The target is a bacterial RNA 2',3'-cyclic phosphodiesterase: MNSEHQQLVDKLREESGSLRLFIAVAFNDAIRAAGAELIRRLQTGARFTGAFPTWVKAEGLHQTLVFLGNQPPTRVQEICALMESVSQHSSPFRVSVGGVHFFPTDKNPRVISVGLRGDVESLHALQLTLSERCRAAGLTAEDRPFRPHVTLARIKSMRGLPGLRDVVAMHRAVQLGEMVVDRITLYRSRLHPDGAEYDVLYESFLSAPQV

The starting design is a 94-residue minibinder: MTTYEQLVELMVKFLNNDELITYKEAKEKTKEIIKDLSDKEIIDVLAKVMAEKDNPFKDGDDQMIPYMIFLEVMGNDIDADKFFERLNEVFEEQ

Predicted complex (target, then binder):
């Protein structure tokens, strides 16, 4: 275990208690800016529907790969080393972000989201490898199929849903842009009454040579 | 323990990795816990689980998980109108 990882562990132990952790793809500034504009447009359209979804902050847009849940700070070294191992054997790839839809289904909507397209095969392979390593290390038991989606808003009320469906449909084909996925990020989530706050704890770069 | 209390305990353990419960196991345990409930009672208990003020699911993708589990256990057949109506009532009761 290198001293960089040990210094991170030492810092986090000073904060005490368990840490709520997940590993994700963070989006670049261009995707975040496009996401902020999309959220603003959706908020404006939804205002006249009577719907009051809870909109996410564009700075927090990400695609979760593996949720680790509550972990003691002493496990962070192991998690960082695991991320490095996966990253060293993974090549960067390109994705595009876009297409507004309801999740999990149009019939039972809980979330307004955008999807990922492009090299989704590489995205799924990265997620599978990372998830399998985390399970082997006893860090998670997650066994669900990976369904990429990026949350824009949470639906907490039936008020205005028909109008909200029309707003979402108007943006079905929207594109937020493309990016190279060249790293995975360890986030700490802190839950507040008005939403989640995300801290970046570690990043690991995909460094496998492309063949 | 009440059905509500059993489900909250299950979901907290699952989402926090307190016991390394798989999603499949969480679904199977949920199905057993609610097996004798009517659809109306299932909607009521789901709304209460989703509205739990101390739950760790308030934000992020985790907030979706109890709903997704129930949806799958119910064969993708939850009356969304009745669920959202009940959820709003539960929030107002808090």
């Amino acid at each position: 275990m290198n001293s960089e990882h040990q210094q991170l562990v030492d810092k986090l132990r000073e904060e005490s208690g368990s840490l709520r952790l997940f590993i994700a793809v963070a989006f670049n500034d261009a995707i975040r800016a496009a996401g902020a504009e999309l959220i603003r447009r959706l908020q404006t359209g939804a205002r006249f529907t009577g719907a009051f979804p809870t909109w996410v902050k564009a700075e927090g847009l990400h695609q979760t790969l593996v949720f680790l849940g509550n972990q003691p700070p002493t496990r962070v070294q192991e998690i960082c080393a695991l991320m490095e191992s996966v990253s060293q054997h993974s090549s960067p790839f390109r994705v595009s972000v876009g297409g507004v839809h309801f999740f999990p289904t149009d019939k039972n909507p809980r979330v307004i989201s955008v999807g990922l397209r492009g090299d989704v095969e590489s995205l799924h392979a990265l997620q599978l490898t990372l998830s399998e390593r985390c399970r082997a290390a006893g860090l998670t038991a997650e066994d669900r199929p990976f369904r990429p989606h990026v949350t824009l808003a949470r639906i907490k009320s039936m008020r205005g849903l028909p109008g909200l469906r029309d707003v979402v449909a108007m943006h079905r084909a929207v594109q937020l842009g493309e990016m190279v996925v060249d790293r995975i990020t360890l986030y700490r989530s802190r839950l507040h009454p008005d939403g989640a706050e995300y801290d970046v704890l570690y990043e690991s770069f995909l460094s496998a040579p492309q063949v | 323990m009440t059905t509500y209390e059993q489900l909250v305990e299950l979901m907290v353990k699952f989402l926090n990795n307190d016991e390394l419960i798989t999603y499949k196991e969480a679904k199977e345990k949920t199905k057993e816990i609610i097996k004798d409930l009517s659809d109306k009672e299932i909607i009521d208990v789901l709304a209460k689980v989703m509205a739990e003020k101390d739950n760790p699911f308030k934000d992020g993708d985790d907030q979706m998980i109890p709903y997704m589990i129930f949806l799958e256990v119910m064969g993708n057949d939850i009356d969304a109108d009745k669920f959202f109506e009940r959820l709003n009532e539960v929030f107002e009761e808090q």

The site combines exposed backbone around the target's Leu68 and Asp143, a nonpolar patch at Pro104 and Val111, and basic residues including Arg20, Arg110 and Arg154. The binder meets it mainly through its first loop, its fourth helix and the loop before that helix. All structures and binding effects here, however plausible, are computed rather than measured.

The first step changes lysine 58 to glutamine and glutamine 63 to methionine, and there is reason to expect much stronger binding. Both original side chains only graze the target. In a shifted pose, the binder's Gln58 rests on the target's Phe22 and Phe67, and Met63 on its Arg110, Val111 and Arg154. Shedding a positive charge and adding nonpolar surface plausibly suit this basic site, though their effects cannot be separated. Both carry forward.

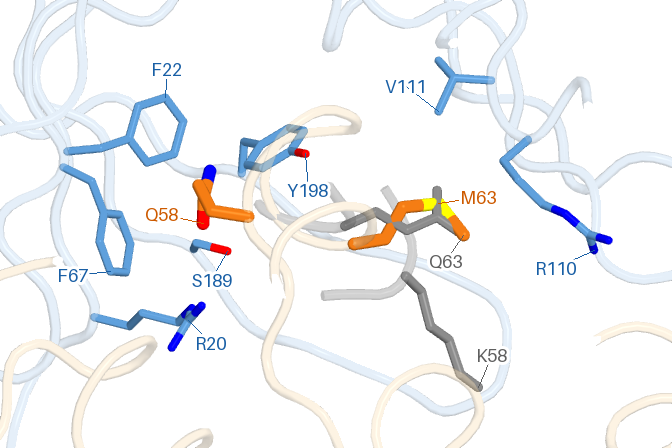
Lysine 58 to glutamine and glutamine 63 to methionine near the target's Phe22, Phe67, Arg110 and Val111, with old side chains gray, new ones orange and target residues blue. In every panel, a dashed line is a polar contact in that particular model; a bond that most other predictions lack is treated as absent in the text.

Calculations indicate that isoleucine 21 to methionine with glutamine 58 to proline disfavors complex formation. Binder position 21 stays peripheral. Pro58 keeps the target's Phe67 and trades Phe22 for Arg20, while the binder's Pro56 loses its backbone hydrogen bond to that arginine. Proline may constrain this loop awkwardly.

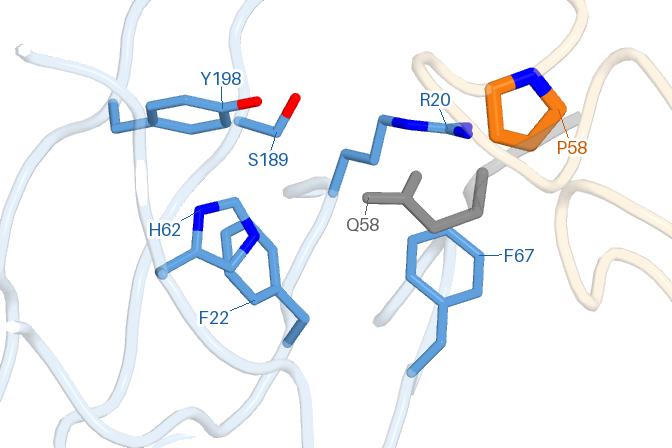
Glutamine 58 to proline, with the target's Arg20, Phe22 and Phe67.

For phenylalanine 57 to glutamate with aspartate 61 to glycine, the predicted takeaway is that binding deteriorates. Binder position 57 makes little contact either way. Asp61, in the fourth helix, lies against the target's Phe103 and His149; glycine gives up that packing and may also loosen the helix.

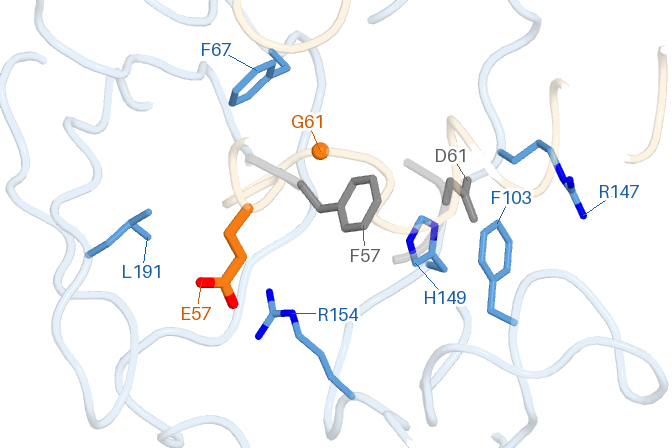
Phenylalanine 57 to glutamate and aspartate 61 to glycine, with the target's Phe103, His149 and Arg154.

Leucine 20 to threonine, threonine 22 to tryptophan and glutamine 58 to glutamate yield a binder predicted to grip far less firmly than the running best. The binder's Trp22 reaches more of the target, and Glu58 forms a salt bridge with the target's Arg154. However, Glu58 leaves the target's two phenylalanines, and the shorter Thr20 only brushes its Gly138 and Thr140. The lost packing may outweigh the gains.

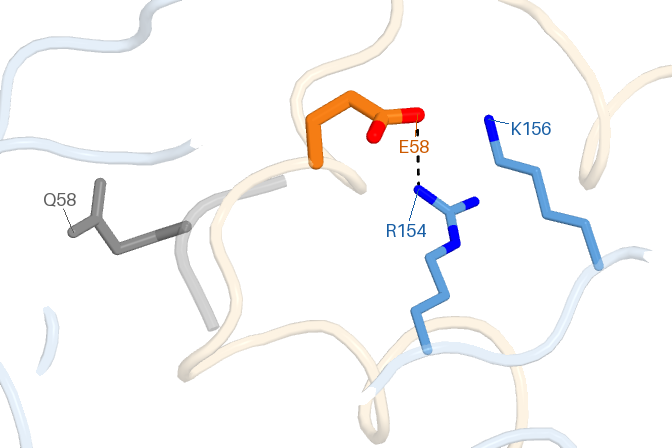
Glutamine 58 to glutamate, with the target's Arg154 and Lys156.

Aspartate 18 to threonine with phenylalanine 84 to methionine is expected to make binding much weaker. Binder position 18 remains marginal, while position 84, in the fifth helix, moves from the target's Asn108 to Ser157 and Met158. The pose shifts, and that helix loses its links to the target's Lys107 and Arg110, suggesting that the aromatic ring helps seat it.

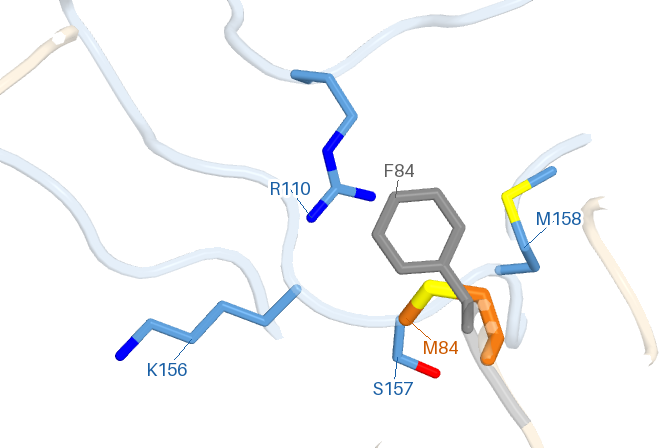
Phenylalanine 84 to methionine, with the target's Arg110, Ser157 and Met158.

In the calculations, asparagine 16 to glutamine, threonine 22 to histidine and glycine 60 to asparagine strongly disfavor the complex. The original residues contact the target's Asn70, Ala141 and Thr151, respectively. The variant cannot be placed reliably, so there are no new contacts to explain the loss.

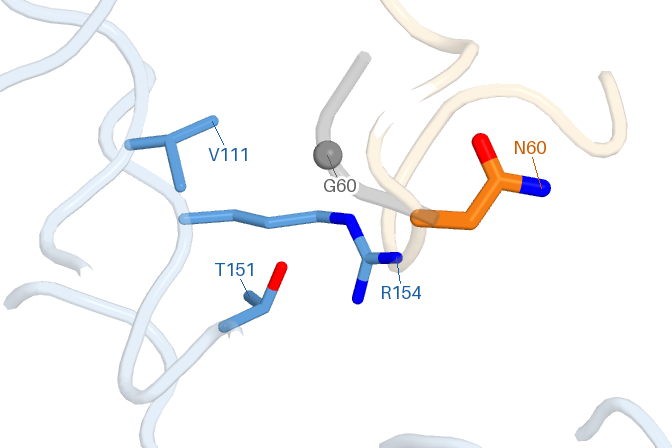
Glycine 60 to asparagine, laid onto the earlier pose beside the target's Val111, Thr151 and Arg154.

With phenylalanine 57 to methionine and glycine 60 to lysine, predicted binding deteriorates sharply. Met57 stays at the margin. Binder position 60 trades a backbone hydrogen bond to the target's Thr151 for one to Arg154 and leans on its Phe67 as the pose shifts. A long, positive side chain may fit poorly among these arginines.

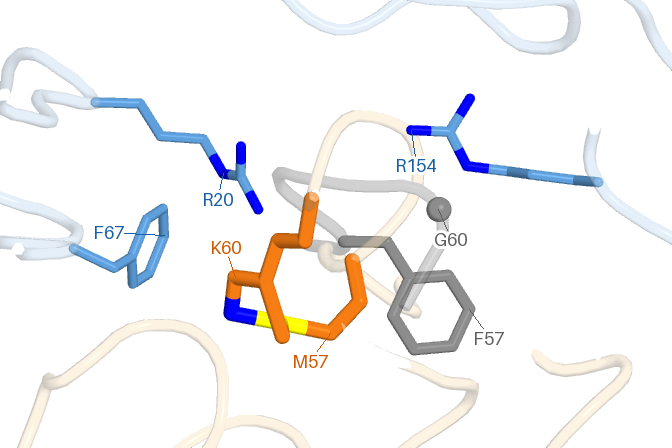
Glycine 60 to lysine and phenylalanine 57 to methionine, with the target's Arg20, Phe67 and Arg154.

Asparagine 55 to glycine, aspartate 62 to leucine and asparagine 88 to aspartate give a firmer predicted grip. The binder's Asp88 turns a hydrogen bond with the target's Arg110 into a salt bridge and also bonds to Ser157 and the Met158 backbone, a natural fit for a carboxylate. Leu62 exchanges a salt bridge with the target's Arg144 for packing on Phe67, while Gly55 makes only glancing contact. The pose shifts, letting the backbones of binder residues 50 and 57 bond to the target's Arg154. All three substitutions enter the running best and share the credit.

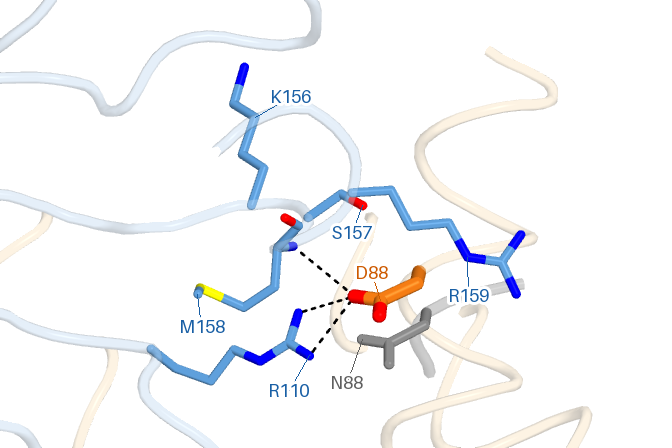
Asparagine 88 to aspartate, with the target's Arg110, Ser157, Met158 and Arg159.

There is reason to expect weaker binding from methionine 64 to leucine with glutamate 85 to methionine. The binder's Met85 finds the target's Met158, but branched Leu64 trades its His149 for Arg110, and both new backbone bonds to Arg154 disappear. Flexible methionine may follow the surface better at position 64.

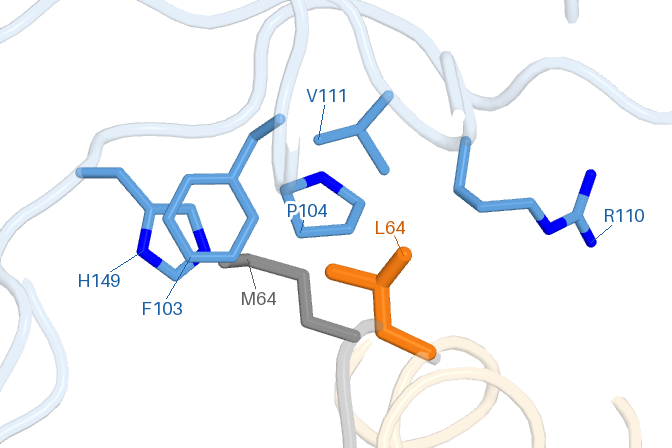
Methionine 64 to leucine, with the target's Phe103, Arg110, Val111 and His149.

Calculations find asparagine 16 to tyrosine with phenylalanine 91 to tyrosine roughly neutral toward complex formation. The binder's Tyr16 keeps the backbone bond to the target's Asn70 and adds a hydrogen bond to Arg20, while Tyr91 extends from the target's Lys156 to Ser157. The bonds to its Arg154 pass to the binder's Gln58, so gains and losses may cancel. Neither substitution is kept.

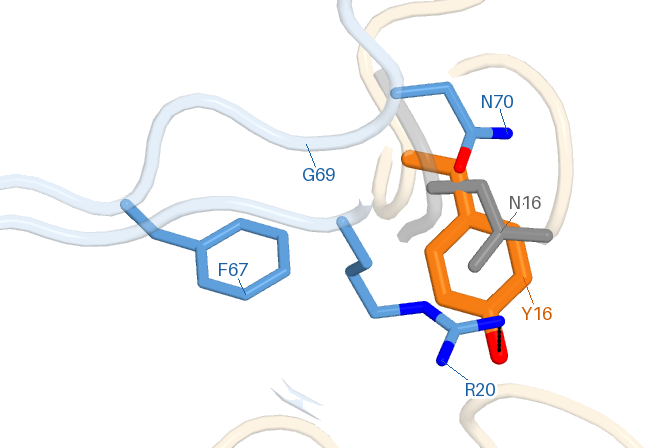
Asparagine 16 to tyrosine, with the target's Arg20, Phe67 and Asn70.

For asparagine 17 to isoleucine with methionine 68 to tyrosine, the prediction is that binding deteriorates greatly. The binder's Asn17 hydrogen-bonds to the backbone of the target's Leu68 and Leu139, which isoleucine's side chain cannot do despite packing more widely. The binder's Tyr68 also loses methionine's contact with the target's Phe103. Either loss could be responsible.

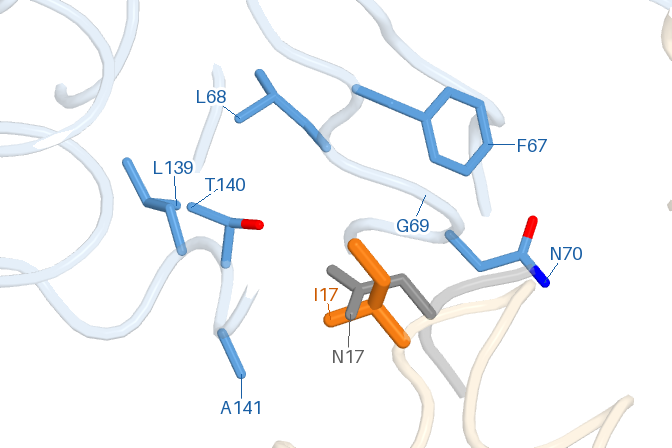
Asparagine 17 to isoleucine, with the target's Phe67, Leu68, Leu139 and Thr140.

Aspartate 88 to tryptophan with phenylalanine 91 to leucine yields a looser modelled grip. Trp88 covers the target's Arg110 and residues 155 to 158 but forfeits aspartate's salt bridge and hydrogen bonds, and Leu91 retreats from the target's Lys156. Bulk appears a poor replacement for matched polar contacts here.

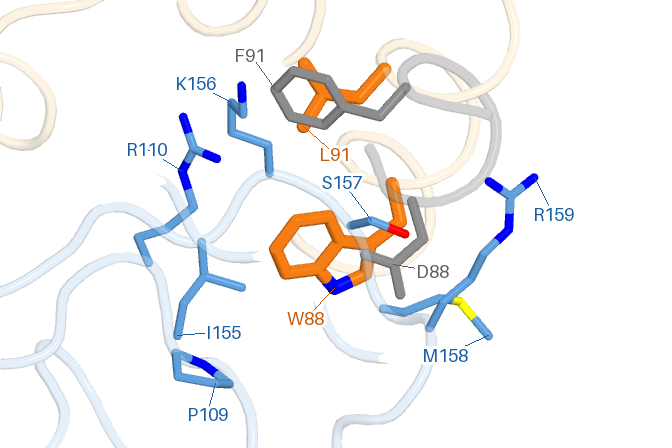
Aspartate 88 to tryptophan and phenylalanine 91 to leucine, with the target's Arg110, Lys156, Ser157 and Met158.

Aspartate 18 to asparagine, methionine 68 to alanine and glutamate 92 to tyrosine are expected to weaken binding greatly. The binder's Asn18 preserves the hydrogen bond to the target's Asn70. However, Ala68 no longer reaches its Phe103, and Tyr92 reduces the salt bridge with its Arg159 to a hydrogen bond. Both steps that replace the binder's Met68 fare badly, though neither isolates it.

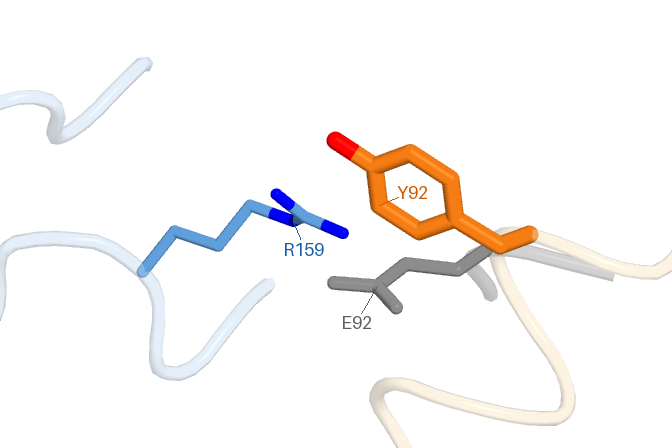
Glutamate 92 to tyrosine, with the target's Arg159.

Threonine 30 to isoleucine with methionine 74 to leucine is computed to be about neutral toward complex formation. Neither binder position contacts the target steadily before or after, which fits the result. The running best stays.

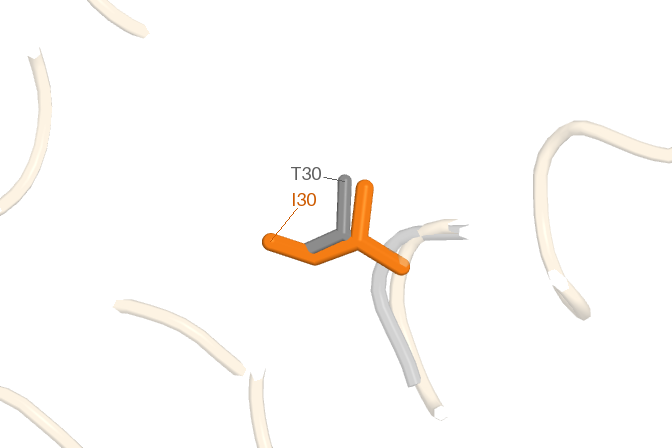
Threonine 30 to isoleucine, with no target residue near enough to draw.

For glycine 60 to alanine with proline 66 to alanine, the predicted takeaway is that binding improves. Where Gly60 skims the target's Thr151, alanine's methyl group rests on its Arg154, and the binder's Asp61 switches a hydrogen bond from the target's His62 to His149. Position 66 stays out of contact, but replacing glycine and proline with alanine may steady the fourth helix. Both carry forward.

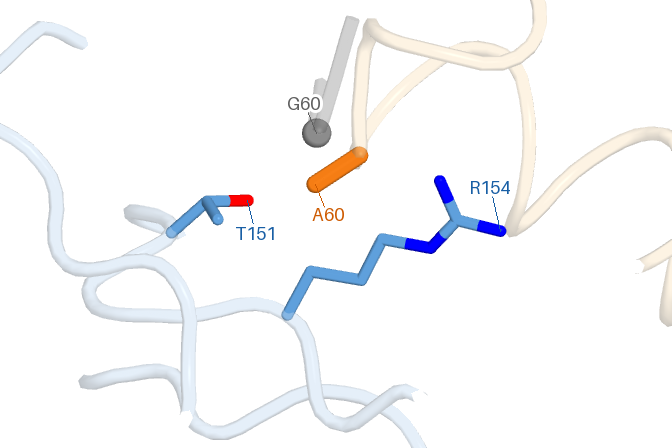
Glycine 60 to alanine, with the target's Thr151 and Arg154.

Phenylalanine 84 to tyrosine with leucine 87 to glutamine gives a binder predicted to hold less firmly than the running best. Tyr84 and Gln87 gain hydrogen bonds to the target's Asn108 and Arg110, respectively, but give up packing on its Pro104 and Arg110. The binder's Tyr67 and Met68 also leave the target's Phe103. Nonpolar contact seems worth more here than the added bonds.

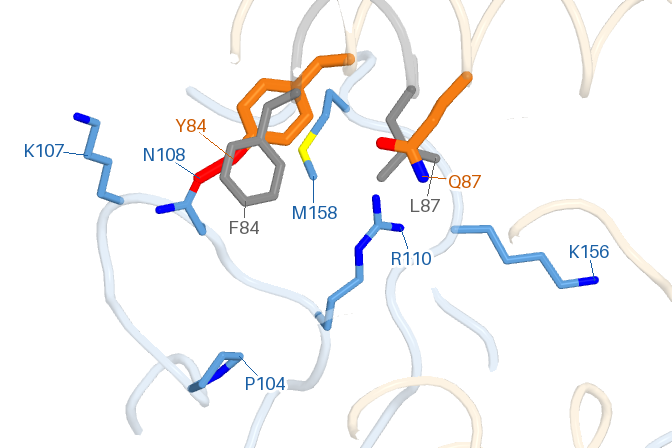
Phenylalanine 84 to tyrosine and leucine 87 to glutamine, with the target's Pro104, Asn108, Arg110 and Met158.

The best design overall carries Gly55, Gln58, Ala60, Leu62, Met63, Ala66 and Asp88, and is predicted to bind far better than the start, with a confidently modelled interface: MTTYEQLVELMVKFLNNDELITYKEAKEKTKEIIKDLSDKEIIDVLAKVMAEKDGPFQDADLMMIAYMIFLEVMGNDIDADKFFERLDEVFEEQ

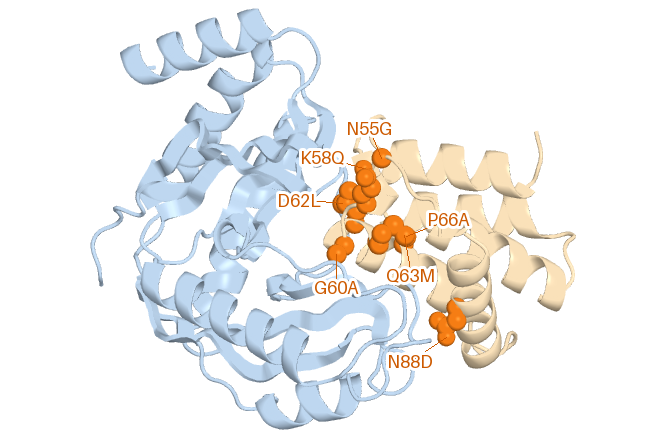
The final complex, with the target pale blue, the binder pale orange and side chains that differ from the start as orange spheres.

The predictions favor a nonpolar center with well-matched polar edges, although every step combines substitutions, so single-position preferences remain inferences. The binder's Met64 and Met68 cover the target's Phe103, Leu62 meets its Phe67, and Phe84 and Leu87 lie along its Arg110. The binder's Asn17 and Asp61 supply hydrogen bonds to the target's backbone and to His149 and Thr151, respectively, while Leu20 packs nearby on its Gly138 to Ala141 loop. Acidic side chains at binder positions 59, 81, 88 and 92 pair with the target's Arg20, Lys107, Arg110 and Arg159. Small alanine suits binder position 60, and Gln58 with Met63 brings the largest predicted gain, though neither is a steady contact in the final pose.

The predictions argue against proline or glutamate at binder position 58, larger polar residues at 60, added polarity at 84 and 87, and trading the hydrogen bonds of Asn17 or Asp88 for nonpolar bulk.